The surface this antibody Fv covers on the Acetobacter CI repressor is made of short helices and their connecting loops, with arginines, lysines and histidines around a small nonpolar patch.

Target: MSIRSIIKRAGGPSKVARLLGIHHSAVIRWDNIPYERVIPLEEATGIPREELRPDLFKRTPKREARA

Starting design: VH: EVQLVESGGGLVQPGGSLRLSCAASGFTLSDYAMNWVRQAPGKGLEWVGEIFQLDDPPTTHYAESVKGRFTISRDDSKNSLYLQMNSLKTEDTAVYYCARIRPFGGPGGGGKLYQGPWGQGTTVTVSS VL: DIVMTQTPLSLSVTPGQPASISCKSSQSVVDYDGNTFLNWVLQKPGQSPQRLIYEVSKRASGVPDRFSGSGSGTDFTLKISRVEAEDVGVYYCMQTLTNPTFGQGTKLEIK

Predicted structure:
């Protein structure tokens, strides 16, 4: 999923900026969500960290059975 | 190959209205934050306002000197940016540029900053 | 708004000599992630502005390597190692952290 698609799904750069307490000028320059922002954005939007930054977070194989 | 072309400038009396257009080619205008910047005769550059990409509805910001009088809009089907100027004052006399001045992310990655193009400008003269 | 202050406002340089322009911001132009939103723009005589430097020190495409930018926080410098006749014009620093603002401009002329 591209950074553009992720930001749009999160409600646009202005909303993302507000959710994270940063200026929207920072959000529009991202190639990737900065690693410090991944967990806060997951918490604010419900978008899984594995979708926000798949290069940093991988889905765990079946060893972590669901609850 | 990316290009911005402004039009619609002219002579107008104080209190009048004028609409500037900016046609983009070589890129999709709605993918980027777009800006209007003006330059009064013999003076420096002054930011006028912007319209942001990806927000729905689009987010706009204005310099305090034009807030409430100027409105920026975008027509995606025409790949064009507009500046509606109402209640014009002699202080609004300037060359008006549309420009892509904010950094952006996306294809090409790594936080590549893209500033430009700037258009060639269109002249607005507000005079009695 | 962040006020950008340039010095000098006018600069006259012998061809082949260096030039240096200072830009100071009224507050930090660095975001929470450490990115610095400081840029330099050149307006040559009779032309529209053009991109010169972005992110403090990165040259735009086609900009010769005699142009270099440096600085951090609120203090920034543009240097031209050897001024050429084509470098005449007005140089502006610009911040894009918030609503964009420009310095007053520095007019570069050849002696």
């Amino acid at each position: 999923m591209s950074i553009r698609s992720i930001i749009k799904r999160a409600g646009g750069p202005s909303k993302v900026a507000r959710l994270l307490g940063i200026h929207h000028s920072a959000v529009i320059r991202w190639d990737n969500i900065p690693y410090e922002r991944v967990i806060p954005l997951e918490e604010a939007t419900g978008i899984p960290r594995e979708e926000l930054r798949p290069d940093l977070f991988k889905r765990t194989p079946k060893r972590e059975a669901r609850a | 190959e990316v290009q911005l072309v402004e039009s619609g400038g002219g002579l107008v009396q104080p209190g009048g209205s004028l609409r500037l257009s900016c046609a983009a080619s070589g890129f999709t205008l709605s993918d980027y934050a777009m800006n209007w910047v003006r330059q009064a005769p013999g003076k420096g550059l002054e930011w006028v306002g912007e319209i942001f990409q990806l927000d729905d509805p689009p987010t706009t910001h204005y310099a305090e000197s034009v807030k409430g009088r100027f409105t920026i809009s975008r027509d995606d089907s025409k790949n064009s940016l507009y500046l509606q100027m109402n209640s014009l004052k002699t202080e609004d006399t300037a060359v008006y540029y549309c420009a892509r001045i904010r950094p952006f992310g996306g294809p090409g990655g790594g936080g590549k900053l893209y500033q430009g193009p700037w258009g060639q400008g269109t002249t607005v003269t507000v005079s009695s | 708004d962040i006020v950008m202050t340039q010095t000098p406002l006018s600069l006259s340089v012998t061809p082949g000599q260096p030039a240096s322009i200072s830009c100071k911001s009224s507050q930090s132009v660095v975001d929470y992630d450490g990115n610095t939103f400081l840029n330099w723009v050149l307006q040559k005589p009779g032309q529209s502005p053009q991109r010169l430097i972005y992110e403090v020190s990165k040259r735009a495409s086609g900009v010769p390597d005699r142009f270099s930018g440096s600085g951090s926080g609120t203090d920034f410098t543009l240097k031209i190692s050897r001024v050429e006749a084509e470098d005449v014009g007005v140089y502006y620093c610009m911040q894009t952290l918030t609503n964009p603002t420009f310095g007053q401009g520095t007019k570069l002329e050849i002696k």

All structures and binding effects here are model predictions, and experiments might show otherwise. Binder residues are labelled heavy or light, and all others belong to the target. Numbering runs sequentially along each chain. Each variant is compared with the working design, the best so far, which changes only when mutations are carried forward.

## Variant 1

Heavy Gln53 rests on Ile28, and heavy Pro103 grazes Ile28 and Arg29. Do heavy Q53D and P103T make binding tighter, looser or the same?

Prediction: Looser. No reliable pose emerges, and neither mutation can be singled out.

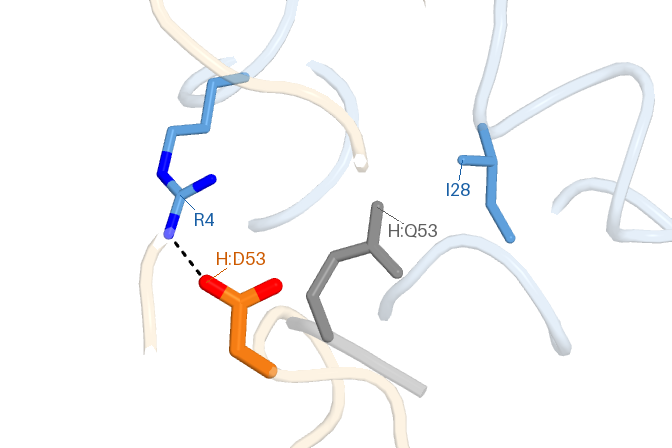
Heavy Q53D near target Arg4 and Ile28, with the old side chain gray, the new one orange and the target blue. Dashes in these pictures mark polar contacts in a single prediction; the text goes by what most predictions agree on, which may be fewer bonds.

## Variant 2

Light Asp31 brushes Ala26, and light Tyr32 lies against Ile22. What happens to binding with light D31S and Y32F?

Prediction: Binding decreases. The complex is too uncertain to show whether the missing charge or hydroxyl matters.

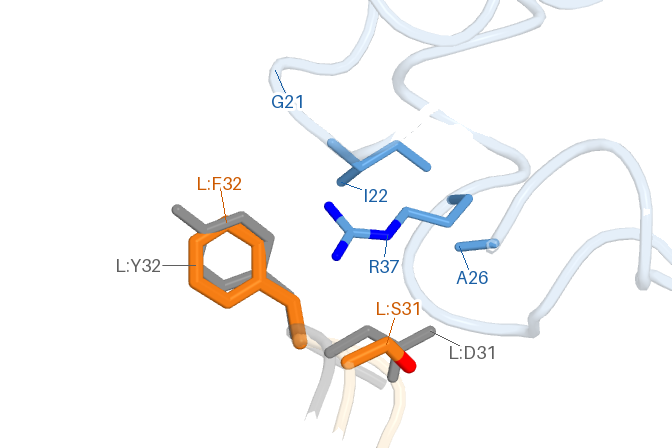
Light D31S and Y32F near target Ile22, Ala26 and Arg37.

## Variant 3

Heavy Leu54 contacts Arg4 and Pro13, while heavy Pro103 skims Ile28 and Arg29. After heavy L54D and P103G, does the antibody bind more or less avidly?

Prediction: More avidly, it seems, and both are carried forward. Heavy Asp54 touches Lys8 and forms a salt bridge with Arg4, while heavy Gly103 makes no lasting contact. Light Asp31 gains a bridge to Arg29. An acid plausibly suits the basic patch, though the glycine may contribute.

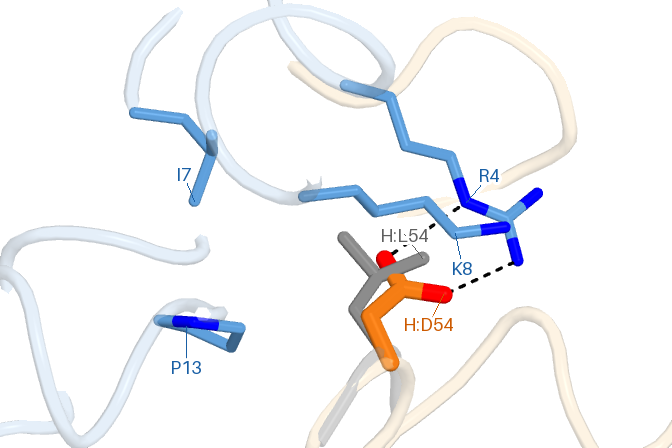
Heavy L54D near target Arg4, Lys8 and Pro13.

## Variant 4

Heavy Asp31 forms a salt bridge with Arg4. If heavy D31F were the only change, would binding remain the same?

Prediction: No, it would fall sharply. No dependable pose results, perhaps because phenylalanine cannot replace the charge pair.

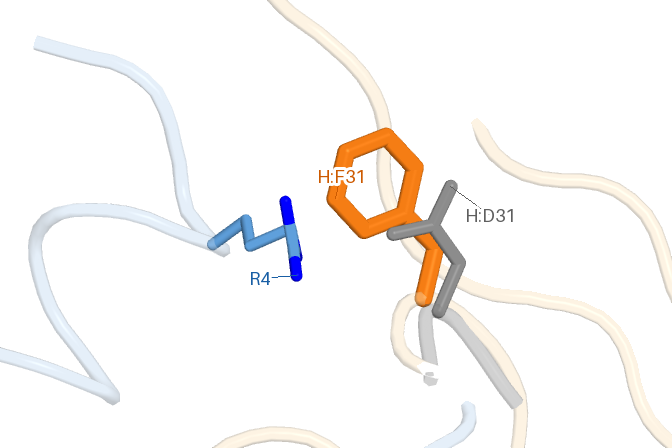
Heavy D31F beside target Arg4.

## Variant 5

Heavy Phe52 covers Pro13, His24 and Ile28, while heavy Pro107 has no steady partner. What is the verdict on heavy F52N with P107E: tighter, looser or the same?

Prediction: Much looser. Heavy Asn52 hydrogen-bonds to Ser14, and heavy Glu107 stays unengaged. Losing nonpolar cover is a likely cause, though the mutations are not separated.

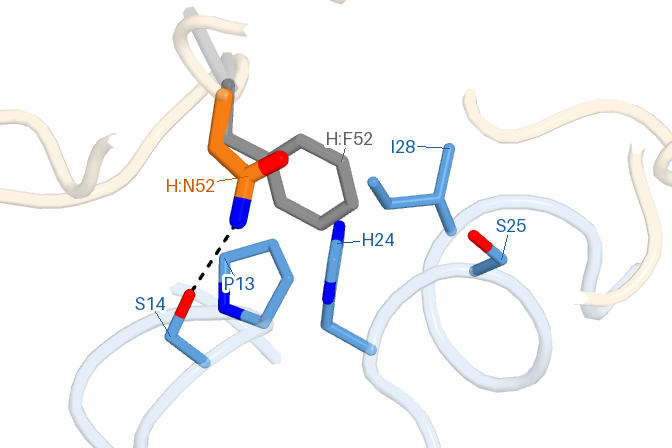
Heavy F52N near target Pro13, Ser14, His24 and Ile28.

## Variant 6

Heavy Gly110 skims the stretch from Ile28 to target Asp31, and light Thr98 sits against His23. How does binding respond to heavy G110I with light T98Q?

Prediction: Binding decreases greatly. Either larger side chain might fit poorly, but no trustworthy structure shows which.

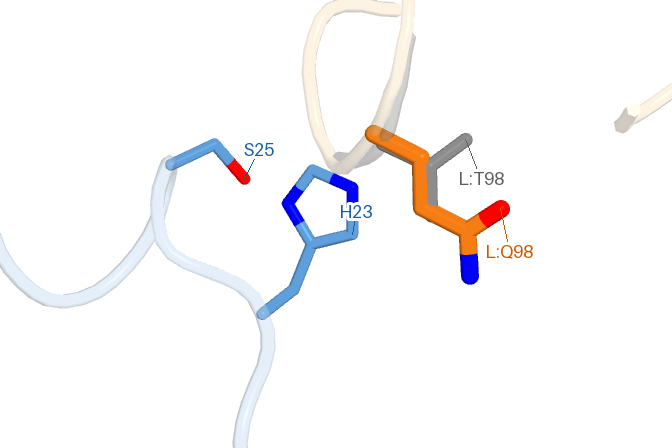
Light T98Q near target His23 and Ser25.

## Variant 7

Heavy Asp55 touches Pro13 and hydrogen-bonds to both the backbone and side chain of Ser14. After heavy D55S, is binding more or less avid?

Prediction: Far less avid, it seems, with no settled pose. Serine, shorter and neutral, probably cannot reproduce the carboxylate's double grip.

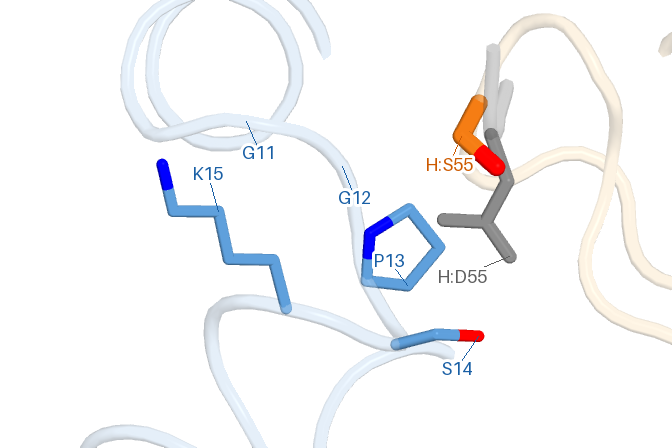
Heavy D55S laid onto the earlier pose, near target Pro13, Ser14 and Lys15.

## Variant 8

Heavy Ala33 just reaches Ile28. With heavy A33G as the only difference, would binding remain the same?

Prediction: No, it would decrease. Glycine makes no steady contact, and the bridge from light Asp31 to Arg29 disappears. The methyl group may help hold the loops in shape.

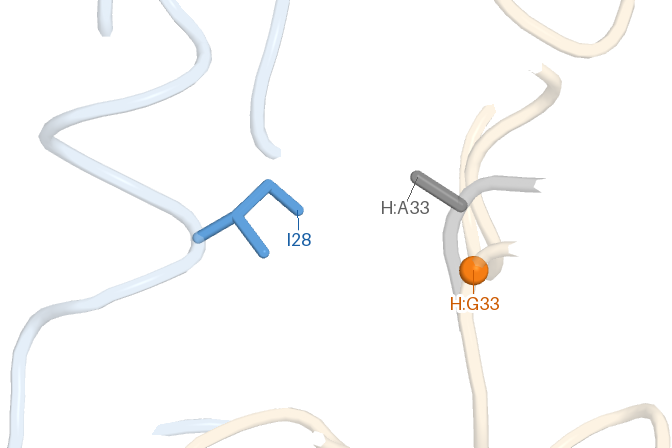
Heavy A33G beside target Ile28.

## Variant 9

Light Thr98 leans on His23. Does light T98I leave binding tighter, looser or the same?

Prediction: Looser. Isoleucine still meets His23, and contacts elsewhere are both gained and lost, leaving no clear explanation.

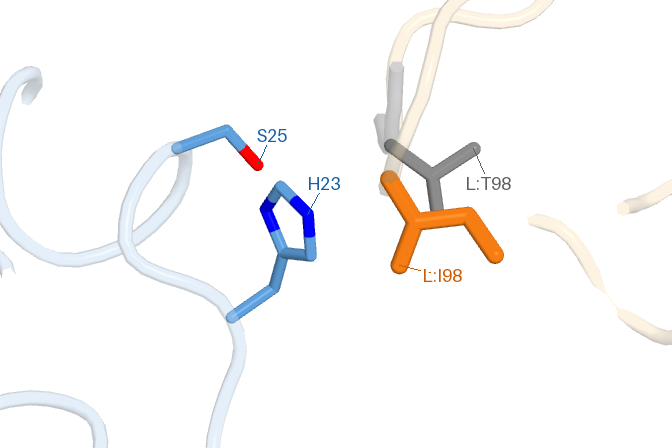
Light T98I near target His23 and Ser25.

## Variant 10

Heavy Phe52 spans Pro13, His24 and Ile28, and light Phe37 lies against Arg29. What happens to binding with heavy F52I and light F37W?

Prediction: Binding increases, and both are carried forward. Heavy Ile52 keeps the His24 contact, light Trp37 reaches Ser25, Ala26 and Arg29, and heavy Glu50 gains a hydrogen bond to His24. Either nonpolar replacement could be improving the fit.

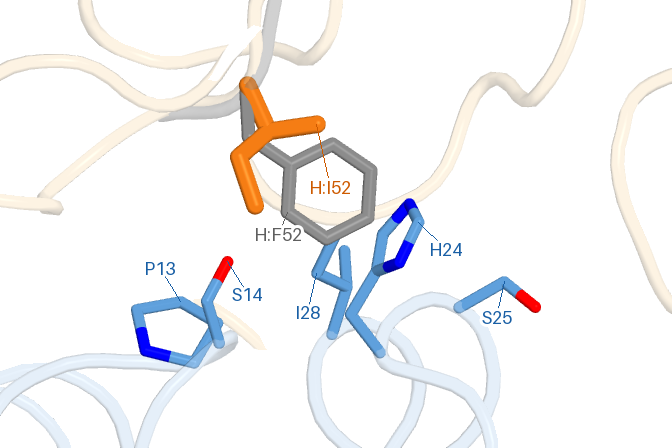
Heavy F52I near target Pro13, His24 and Ile28.

## Variant 11

Heavy Asp31 pairs with Arg4, and heavy Glu50 hydrogen-bonds to His24. After heavy D31Y and E50Y, does the antibody bind more or less avidly?

Prediction: Less avidly, it seems. Both tyrosines keep their predecessors' partners, but Arg4 loses that salt bridge and two hydrogen bonds to the heavy backbone. As with heavy D31F, the missing charge is a plausible cause.

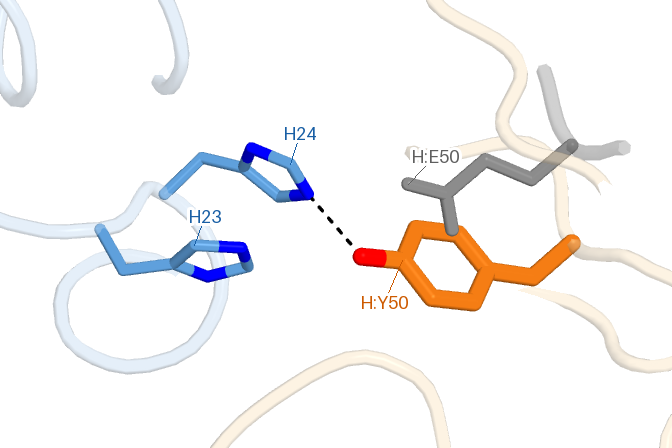
Heavy E50Y near target His23 and His24.

## Variant 12

Light Asp33 forms a salt bridge with Arg37. If light D33Y alone were introduced, would binding remain the same?

Prediction: No, it would decrease. Tyrosine contacts Trp30 and hydrogen-bonds to Asn32, which apparently does not repay the lost charge pair.

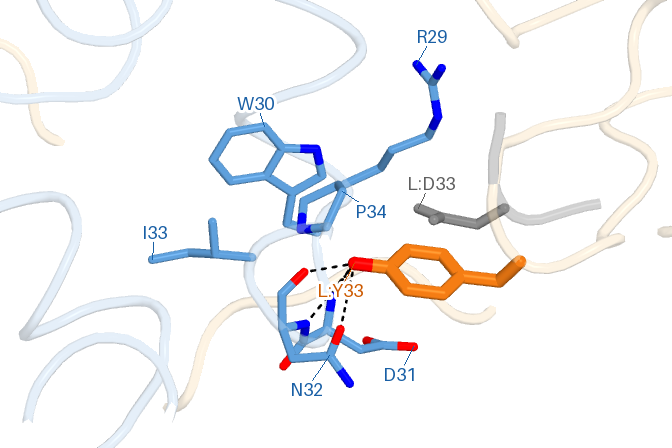
Light D33Y near target Trp30 and Asn32, with the old binder laid onto the new pose.

## Variant 13

Heavy Gly109 brushes Ile3 and Arg4, while light Trp37 covers Ser25, Ala26 and Arg29. Is binding tighter, looser or the same with heavy G109D and light W37D?

Prediction: Looser. Light Asp37 forms a salt bridge with Arg29, but heavy Asp109 finds no steady partner, and its loop loses backbone hydrogen bonds to Arg4 and Arg29. Those losses and reduced packing may outweigh the bridge.

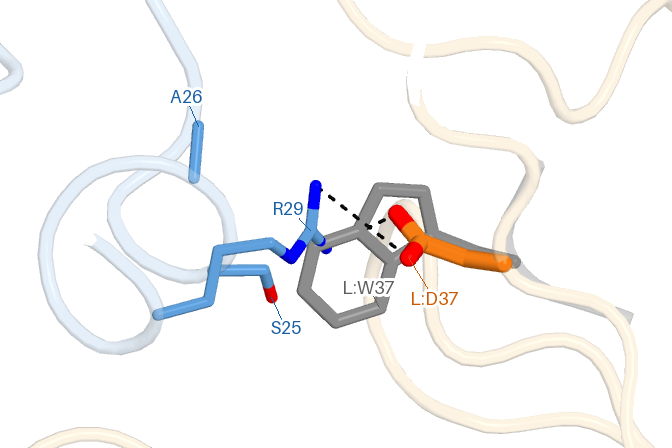
Light W37D near target Ser25, Ala26 and Arg29.

## Variant 14

Heavy Thr59 hydrogen-bonds to Ser14, and the backbone of heavy Gly111 to target Arg29 and Asp31. What do heavy T59P and G111E do to binding?

Prediction: Binding decreases steeply, and the antibody cannot be placed with confidence. Proline removes a hydroxyl and constrains the backbone, which may disturb the Ser14 contact, though glutamate could also contribute.

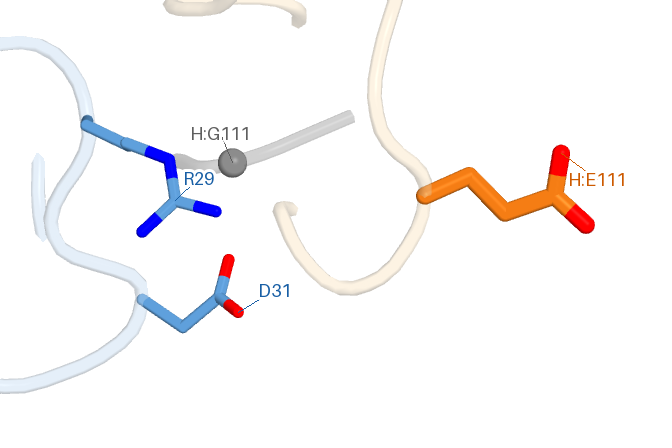
Heavy G111E laid onto the earlier pose, near target Arg29 and Asp31.

## Variant 15

Heavy Gly105 grazes Ile28, and heavy Gly111 bonds through its backbone to target Arg29 and Asp31. After heavy G105Y and G111E, is binding more or less avid?

Prediction: Apparently neither, so the working design stays. Heavy Tyr105 rests on Arg4 and makes a backbone hydrogen bond with Ile28, while heavy Glu111 only brushes Arg29. Gains and losses may cancel.

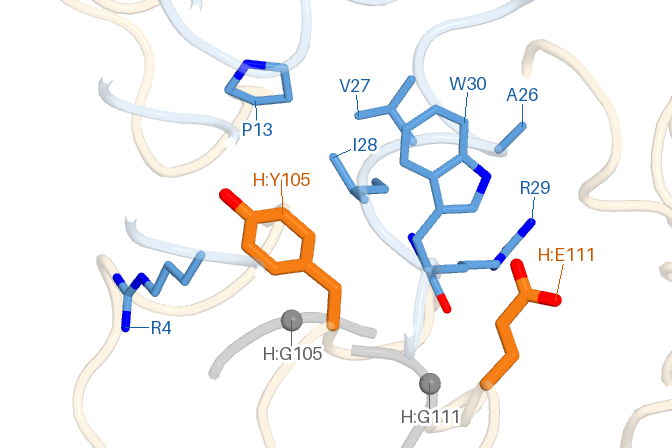
Heavy G105Y and G111E near target Arg4, Ile28 and Arg29.

## Variant 16

Light Trp37 lies across Ser25, Ala26 and Arg29. If light W37L were the only difference from the working design, would binding remain the same?

Prediction: No, it would increase, and the mutation is carried forward. Leucine touches only Arg29, and light Asp31 regains its salt bridge to that arginine. A smaller nonpolar side chain may support Arg29 while leaving room for the acid.

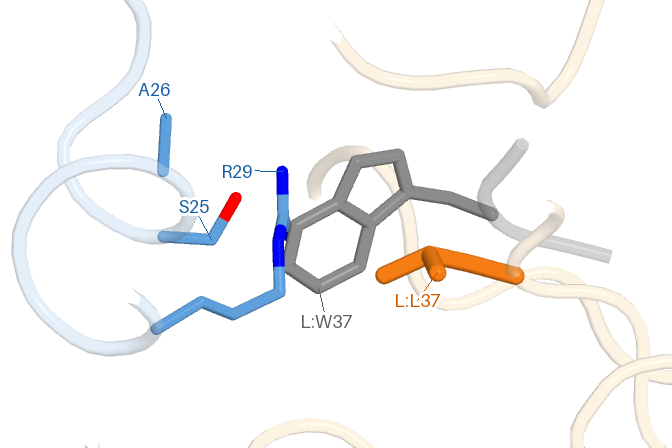
Light W37L near target Ser25, Ala26 and Arg29.

## Variant 17

Heavy Thr59 sits against Ser14, and light Thr98 against His23. What is the verdict on heavy T59R with light T98Q: tighter, looser or the same?

Prediction: Much looser. Heavy Arg59 still touches Ser14 but lies close to Arg18, and light Gln98 scarcely reaches His23. Charge repulsion and lost packing may both contribute.

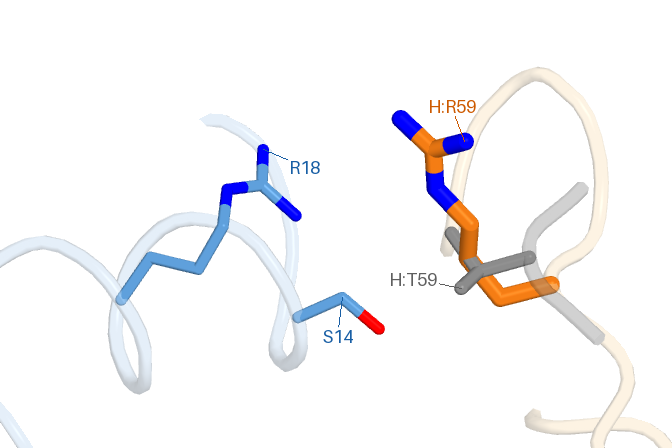
Heavy T59R near target Ser14 and Arg18.

## What the predictions favor

The best design overall is variant 16, which differs from the start by heavy F52I, L54D and P103G and light F37L. It is predicted to bind far better than the start, with moderate confidence in the modelled interface.

Final design: VH: EVQLVESGGGLVQPGGSLRLSCAASGFTLSDYAMNWVRQAPGKGLEWVGEIIQDDDPPTTHYAESVKGRFTISRDDSKNSLYLQMNSLKTEDTAVYYCARIRGFGGPGGGGKLYQGPWGQGTTVTVSS VL: DIVMTQTPLSLSVTPGQPASISCKSSQSVVDYDGNTLLNWVLQKPGQSPQRLIYEVSKRASGVPDRFSGSGSGTDFTLKISRVEAEDVGVYYCMQTLTNPTFGQGTKLEIK

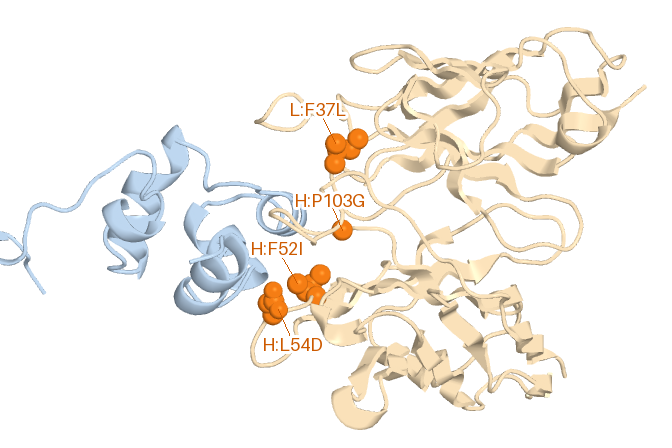
The final complex, with the target pale blue, the binder pale orange and the mutated side chains as orange spheres.

The predictions favor acids facing the target's basic residues: heavy Asp31 at Arg4, heavy Asp54 at Arg4 and Lys8, and light Asp31 at Arg29, with light Asp33 also retained. Around Ser14 they favor the hydrogen bonds of heavy Asp55 and the compact heavy Thr59, and at His23, light Thr98.

Medium-sized nonpolar side chains suit the packing sites, with heavy Ile52 over Pro13, His24 and Ile28, and light Leu37 against Arg29. Of the retained mutations, only the leucine is tested alone.

The models disfavor trading salt-bridging aspartates for aromatic rings or trimming heavy Asp55 or Ala33. Paired mutations also argue against polar residues at heavy 52 or light 37, and against proline or arginine at heavy 59. Touching more target residues does not by itself improve predicted binding.